# A helical minibinder against an archaeal bis(5'-nucleosyl)-tetraphosphatase

The target is the asymmetrical bis(5'-nucleosyl)-tetraphosphatase of Candidatus Verstraetearchaeota, or possibly one domain of it.

Target sequence: MYLKKEKSAGFLIFKKDNNTIKYLFLKSKGRYDVPKGVQETGESEFEAALRELREETGINEVKVIPLFKKKIEYFYRLGKDNIKKEVTYFLGETNVDDIKVSKEHDGYEWLTKEEVFSKIKYENIRRLVEDAEKFIKNLNKEDV

Starting design, 76 residues: DDDELLEDLIEQLDFLGKNTTPKEIKKLYRQIVKKFKNNPKRIPEYLKVILKMYEKKTGKSITAEEFLKEVEKDEQ

The binder sits on the target with two helices. On helix 1, E4 forms salt bridges with the target's strand residues K69 and K71, and D8 also pairs with K69. E11 hydrogen-bonds to target S44, Q12 lies against target F46, and F15 covers the target's nonpolar F46, L50 and V64. Binder L5 and L9 rest on L67 in a target loop.

On helix 2, E24 pairs with K63 of the same loop, L28 sits on target P66 and L67, and Q31 reaches L139 in the target's C-terminal helix.

Every structure and every effect on binding described here is computed, not measured. Each mutant is built on and compared with the incumbent, the best design so far. Substitutions are always in the binder.

## The F46 patch and the rim of the site

Q12G makes predicted binding much weaker. The glutamine lies against target F46, and without it the binder has no reliable placement on the target. Glycine offers no side chain to cover the ring and also favors helix poorly, so either lost packing or a looser helix 1 could be responsible.

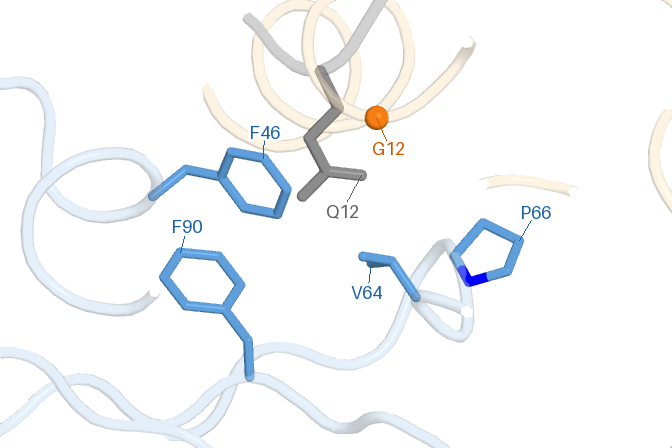
Q12G near target F46, V64, P66 and F90, with the old side chain in gray, the new one in orange and target residues in blue. Here and below, any dashes link polar atoms that lie close in one sampled model; a bond that most other predictions lack is treated as absent in the text.

With Q31R, predicted binding is essentially unchanged. The glutamine touches only target L139, whereas the longer arginine also lies along F135 and E142, forms a salt bridge with E142 and hydrogen-bonds to the P66 backbone. These added contacts bring no clear benefit, and the starting design remains the incumbent.

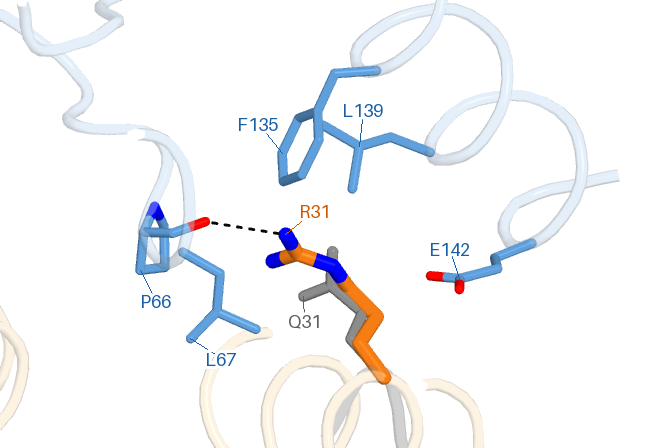
Q31R with target P66, L67, F135, L139 and E142.

E11G ranks about level with the incumbent and is not kept. The hydrogen bond to target S44 disappears, and the glycine only grazes F46. In this background the bond seems dispensable, as polar contacts can be when water readily replaces them.

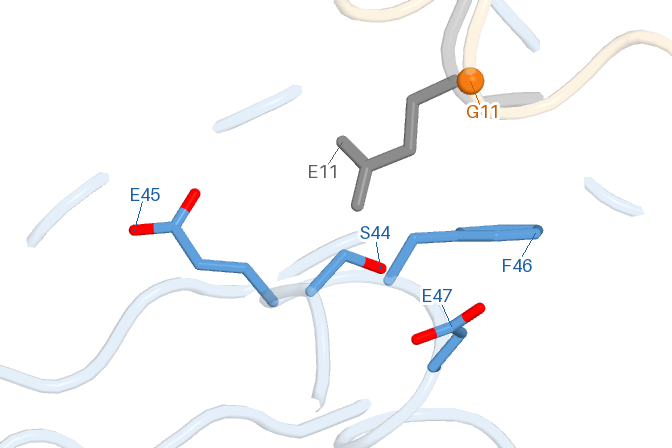
E11G beside target S44, E45, F46 and E47.

E24D/K34N leaves predicted binding about where it was. The shorter aspartate preserves the salt bridge to target K63. On helix 2, K34 has no lasting partner, while its asparagine replacement hydrogen-bonds to target E142. The pair appears tolerated but is not carried forward.

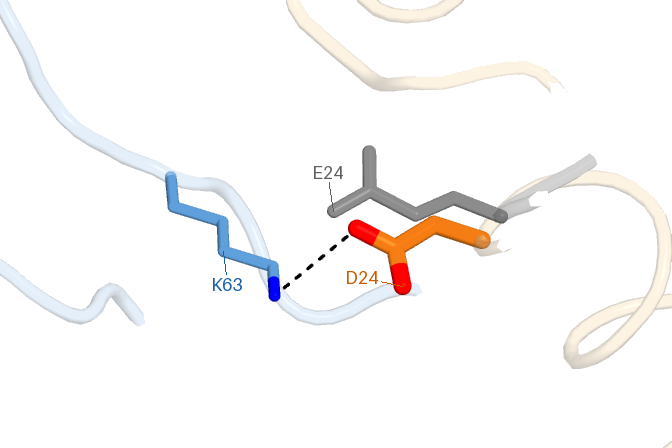
E24D opposite target K63.

Q12D is predicted to destabilize the complex severely. The glutamine's packing on target F46 gives way to a model with no dependable binding mode. Aspartate is shorter and charged, a poor match for an aromatic surface. Together with Q12G, this suggests that position 12 needs a neutral side chain with some reach.

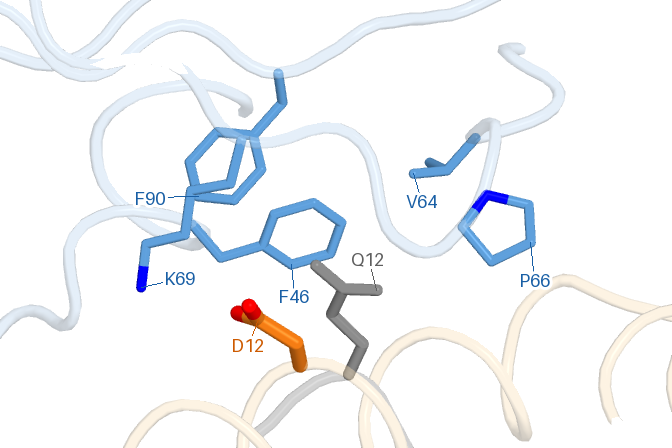
Q12D among target F46, V64, P66, K69 and F90.

For E11Y/Q31L, the result is a large predicted loss. The substitutions remove the glutamate that bonds to target S44 and the glutamine that meets L139, and the mutant's position is too uncertain to read new contacts. Both sites have tolerated other changes, so the ring's bulk or the leucine's lack of a polar tip might matter, but the two cannot be separated.

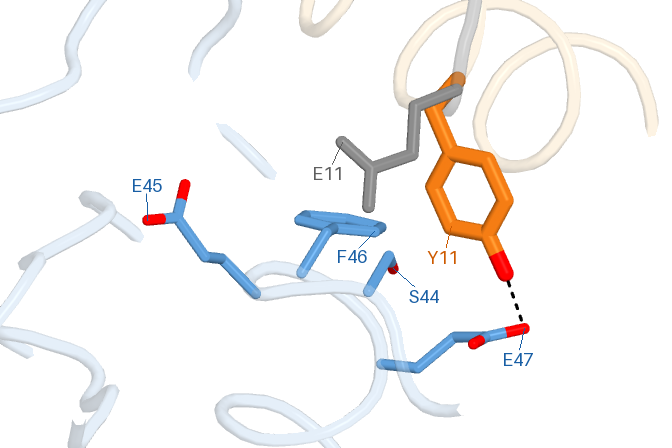
E11Y next to target S44, E45, F46 and E47.

## The charged flanks

E4R makes predicted binding stronger and becomes the incumbent. It gives up the salt bridges to target K69 and K71 and puts a positive charge near K69, so its own contacts do not explain the result. Elsewhere, binder D8 gains packing on target F90, Q12 on V64 and L16 on K63. Helix 1 may be settling into a better fit once the original pairings are released.

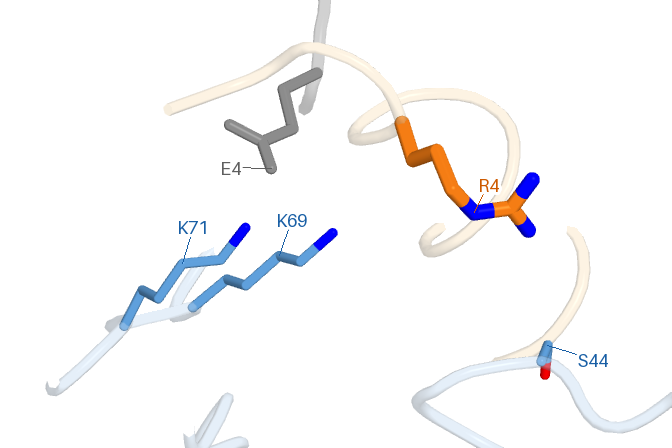
E4R with target S44, K69 and K71.

Q31R/K34R ranks better and is carried forward along with R4. R31 hydrogen-bonds to the target's P66 backbone and lies across F135 and L139, a setting suited to arginine's long stem and polar tip. K34, which pairs with target E142 in the E4R design, becomes an arginine that merely brushes N138 and K141. Binder K27 also loses a hydrogen bond to the L139 backbone.

Since Q31R alone made little difference in the starting design, the predicted gain may depend on R34, on R4 or on the combination.

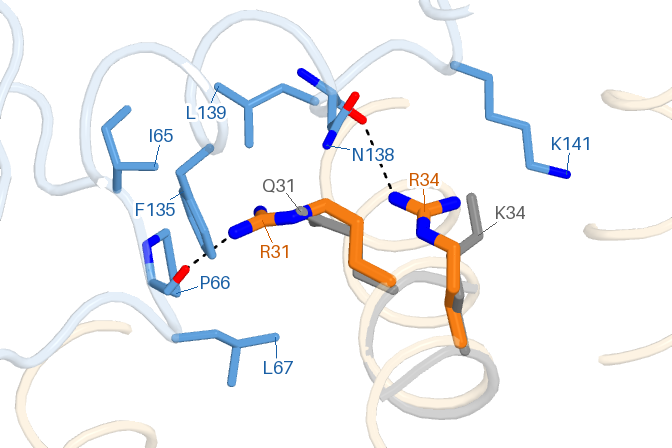
Q31R/K34R near target P66, F135, N138, L139 and K141.

## The target loop from V62 to L67

L16M has no clear effect on predicted binding. Leucine rests on target K63 and V64, while methionine shifts to V64 and P66, and the backbone hydrogen bond from binder N19 to K63 is lost. A flexible nonpolar chain seems to trade one stretch of the loop for another. The incumbent keeps L16.

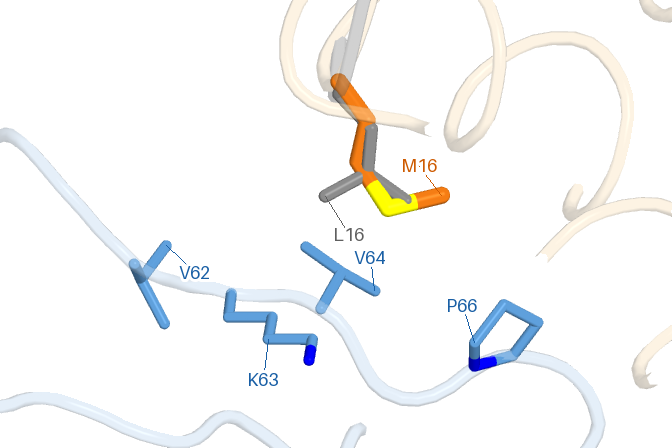
L16M along target V62, K63, V64 and P66.

Predicted binding falls sharply with F15L/L28Y. In the incumbent, F15 spans target F46, L50, V62 and V64, and L28 covers P66 and L67. The mutant finds no convincing placement. Leucine may underfill the first patch and tyrosine may crowd the second, though this mutant cannot apportion the loss.

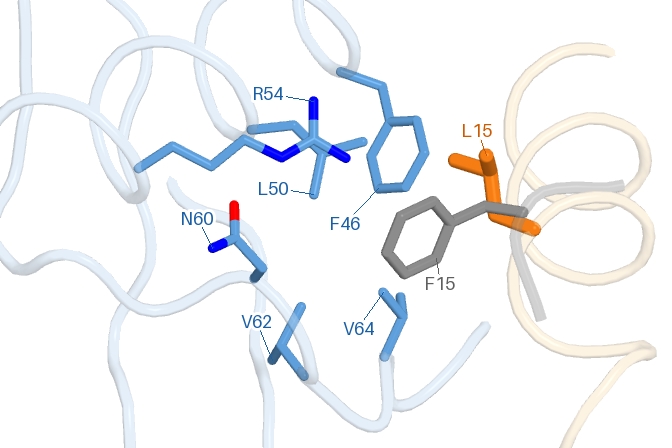
F15L, laid onto the earlier design's pose, with target F46, L50, V62 and V64.

L28I/R31Y ranks far worse. Isoleucine keeps target P66 but loses L67. The tyrosine lies on L67, F135 and L139, without arginine's hydrogen bond to the P66 backbone. Binder L16 and E24 gain some packing, but D8 leaves target F90 and Q12 leaves V64, undoing contacts that arrived with E4R. Either substitution might be shifting the binder as a whole.

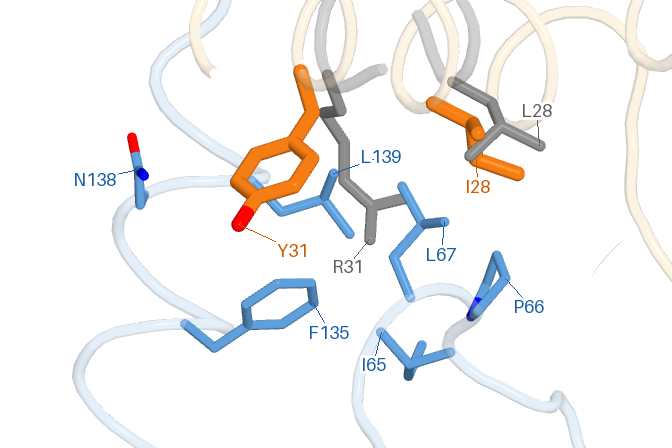
L28I/R31Y against target P66, L67, F135 and L139.

On its own, L28W greatly reduces predicted binding. Where leucine nestles against target P66 and L67, the much larger tryptophan only skims P66. Binder R31 loses F135 while gaining a salt bridge to D143, N19 loses its bond to K63, and E11 approaches the like-charged target E47. The ring probably cannot fit leucine's space and displaces the surrounding interface.

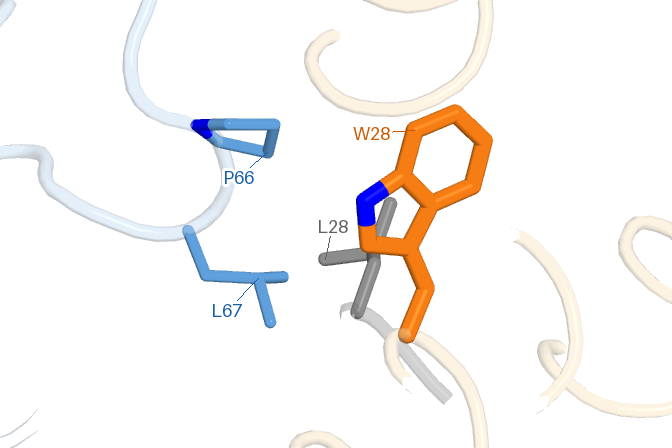
L28W beside target P66 and L67.

L28F also brings a large predicted loss. Leucine's contacts with target P66 and L67 have no trustworthy counterpart, because the mutant's pose is uncertain. Phenylalanine is amply hydrophobic, which points to size and shape as the likely requirement here.

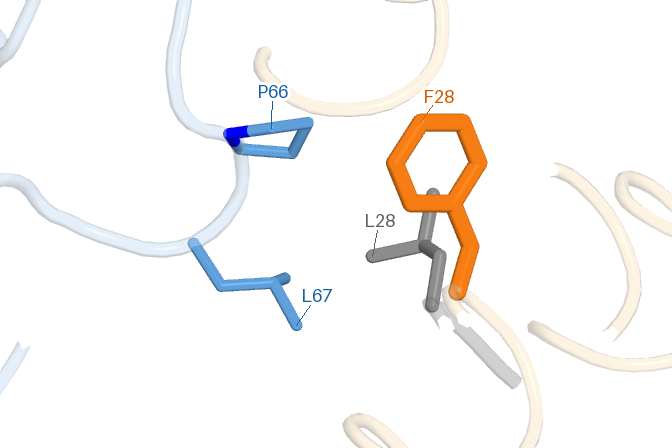
L28F next to target P66 and L67.

D8E/L28Y is predicted to destabilize the complex strongly. D8 pairs with target K69 and packs on F90, despite the nearby negative charge of E45, while L28 covers P66 and L67. No credible arrangement emerges for the mutant. Given the other aromatics at position 28, tyrosine is the likelier cause, and the effect of lengthening D8 remains unknown.

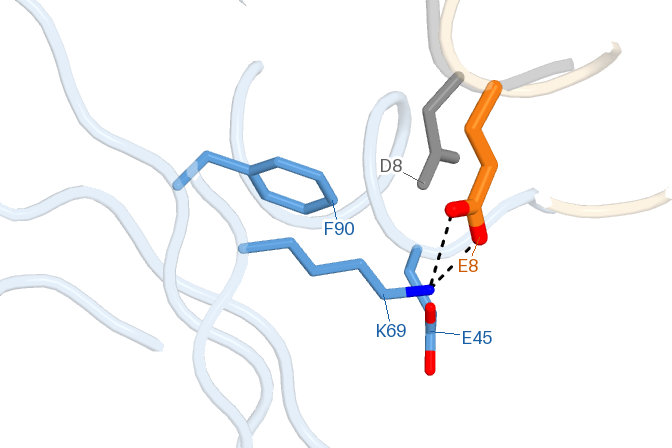
D8E among target E45, K69 and F90.

K27P leaves predicted binding far weaker. The lysine has no persistent target contact in the incumbent, yet the proline mutant cannot be placed with confidence. Proline lacks the backbone NH that a helix needs, and it probably distorts helix 2 immediately beside L28.

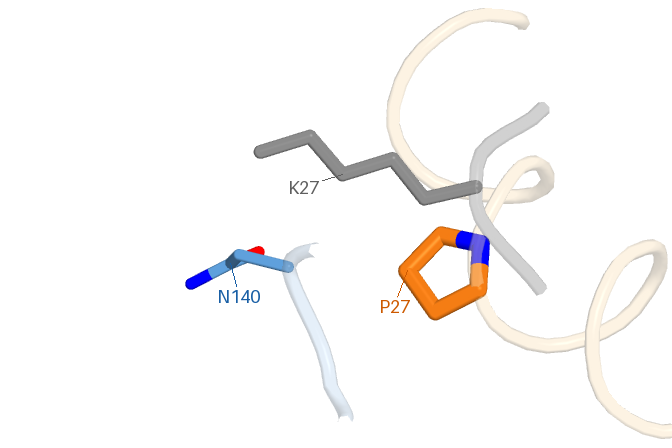
K27P, laid onto the earlier design's pose, near target N140.

The double mutant L16F/E24Q ranks far below the incumbent. Phenylalanine moves from leucine's place on target K63 and V64 over to P66, and the neutral glutamine gives up the K63 salt bridge. Binder F15 loses V62, and N19 loses its bond to K63. New polar contacts, including binder K18 with target E61 and a backbone bond from F15 to V64, do not compensate. Added bulk, lost charge or both may unseat the binder from the loop.

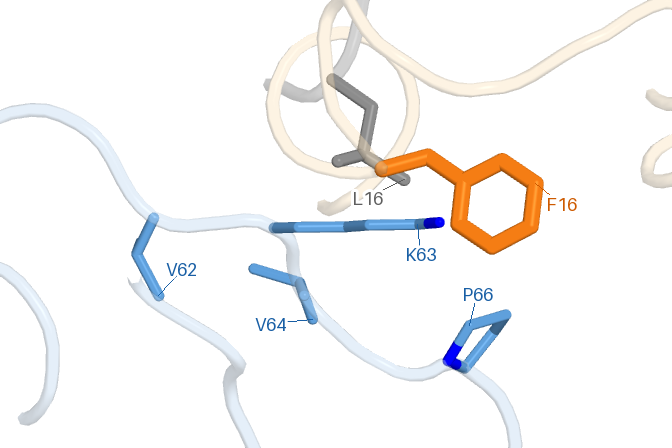
L16F along target V62, K63, V64 and P66.

## Helix 1 around F46

With F15Y/M53F, predicted binding is improved, and both substitutions join the incumbent. Tyrosine retains the ring's packing on target F46, L50, V62 and V64, and adds a hydrogen bond to the V62 backbone, although binder N19 loses its bond to K63. Position 53, on helix 3, makes no stable target contact as either residue. The hydroxyl is a plausible source of the gain, but F53 could act through the binder's own fold, and neither is tested alone.

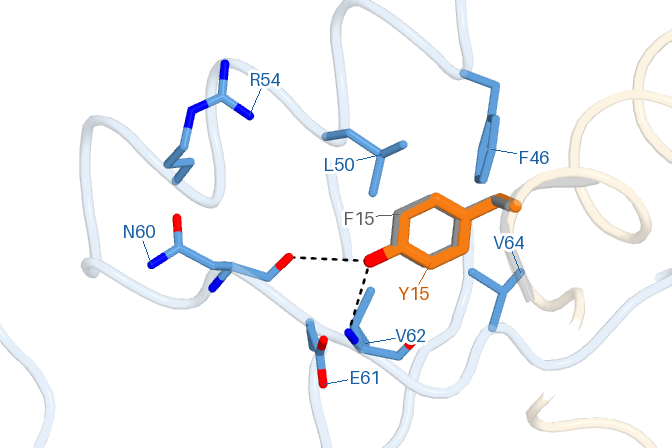
F15Y with target F46, L50, V62 and V64.

E11G/K26R produces a large predicted loss and is set aside. In this incumbent, E11 both bonds to target S44 and packs on F46, which glycine scarcely reaches. Position 26, on helix 2, has no regular target contact before or after. Binder R4 gains a salt bridge to target E45 but nears the positive K7, and L5 picks up L67. Because E11G was neutral in the starting design, either E11 matters more now or K26R has a cost that the contacts do not reveal.

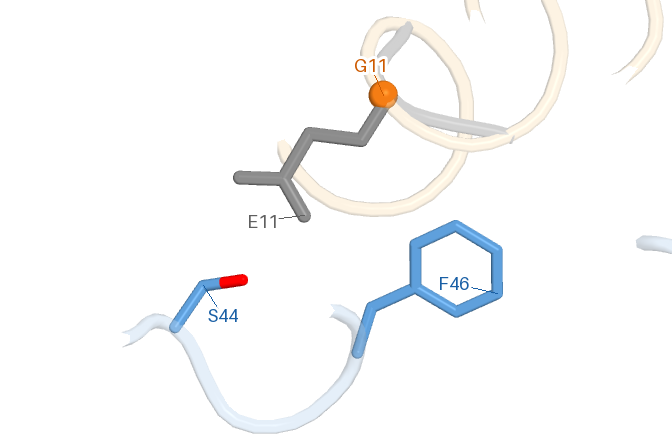
E11G beside target S44 and F46.

## The whole interface

The best design overall is E4R/F15Y/Q31R/K34R/M53F. It ranks far better than the starting design, and its interface is predicted with confidence.

Final sequence: DDDRLLEDLIEQLDYLGKNTTPKEIKKLYRRIVRKFKNNPKRIPEYLKVILKFYEKKTGKSITAEEFLKEVEKDEQ

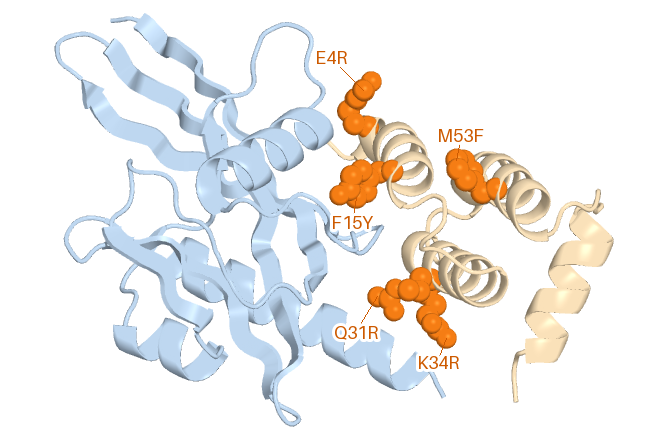
The final complex, with the target in pale blue, the binder in pale orange and the side chains that differ from the start as orange spheres.

The predictions favor a binder that closely fits the target's nonpolar surface from F46 and L50 across to V64, P66 and L67. Binder position 28 is best served by leucine on P66 and L67, with I32 alongside on L67. Position 12 favors glutamine against F46 and V64. Position 15 carries an aromatic ring, with tyrosine also able to bond to the V62 backbone, and position 16 accepts leucine or methionine.

Around this center, the favored design keeps acidic side chains at binder positions 8, 11 and 24, facing target K69, S44 and K63. In the final model, binder R31 lies over target L67, F135 and L139 and pairs with E142, which R34 also touches. Arginine is preferred to glutamate at position 4 despite the nearby target lysines, so charge matching alone is an unreliable guide.

The predictions disfavor aromatics at position 28, glycine or aspartate at 12, and proline at 27. They also warrant caution with a smaller residue at 15, a ring at 16 or 31, and loss of the acid at 11 or 24, although those changes fare badly only in double mutants.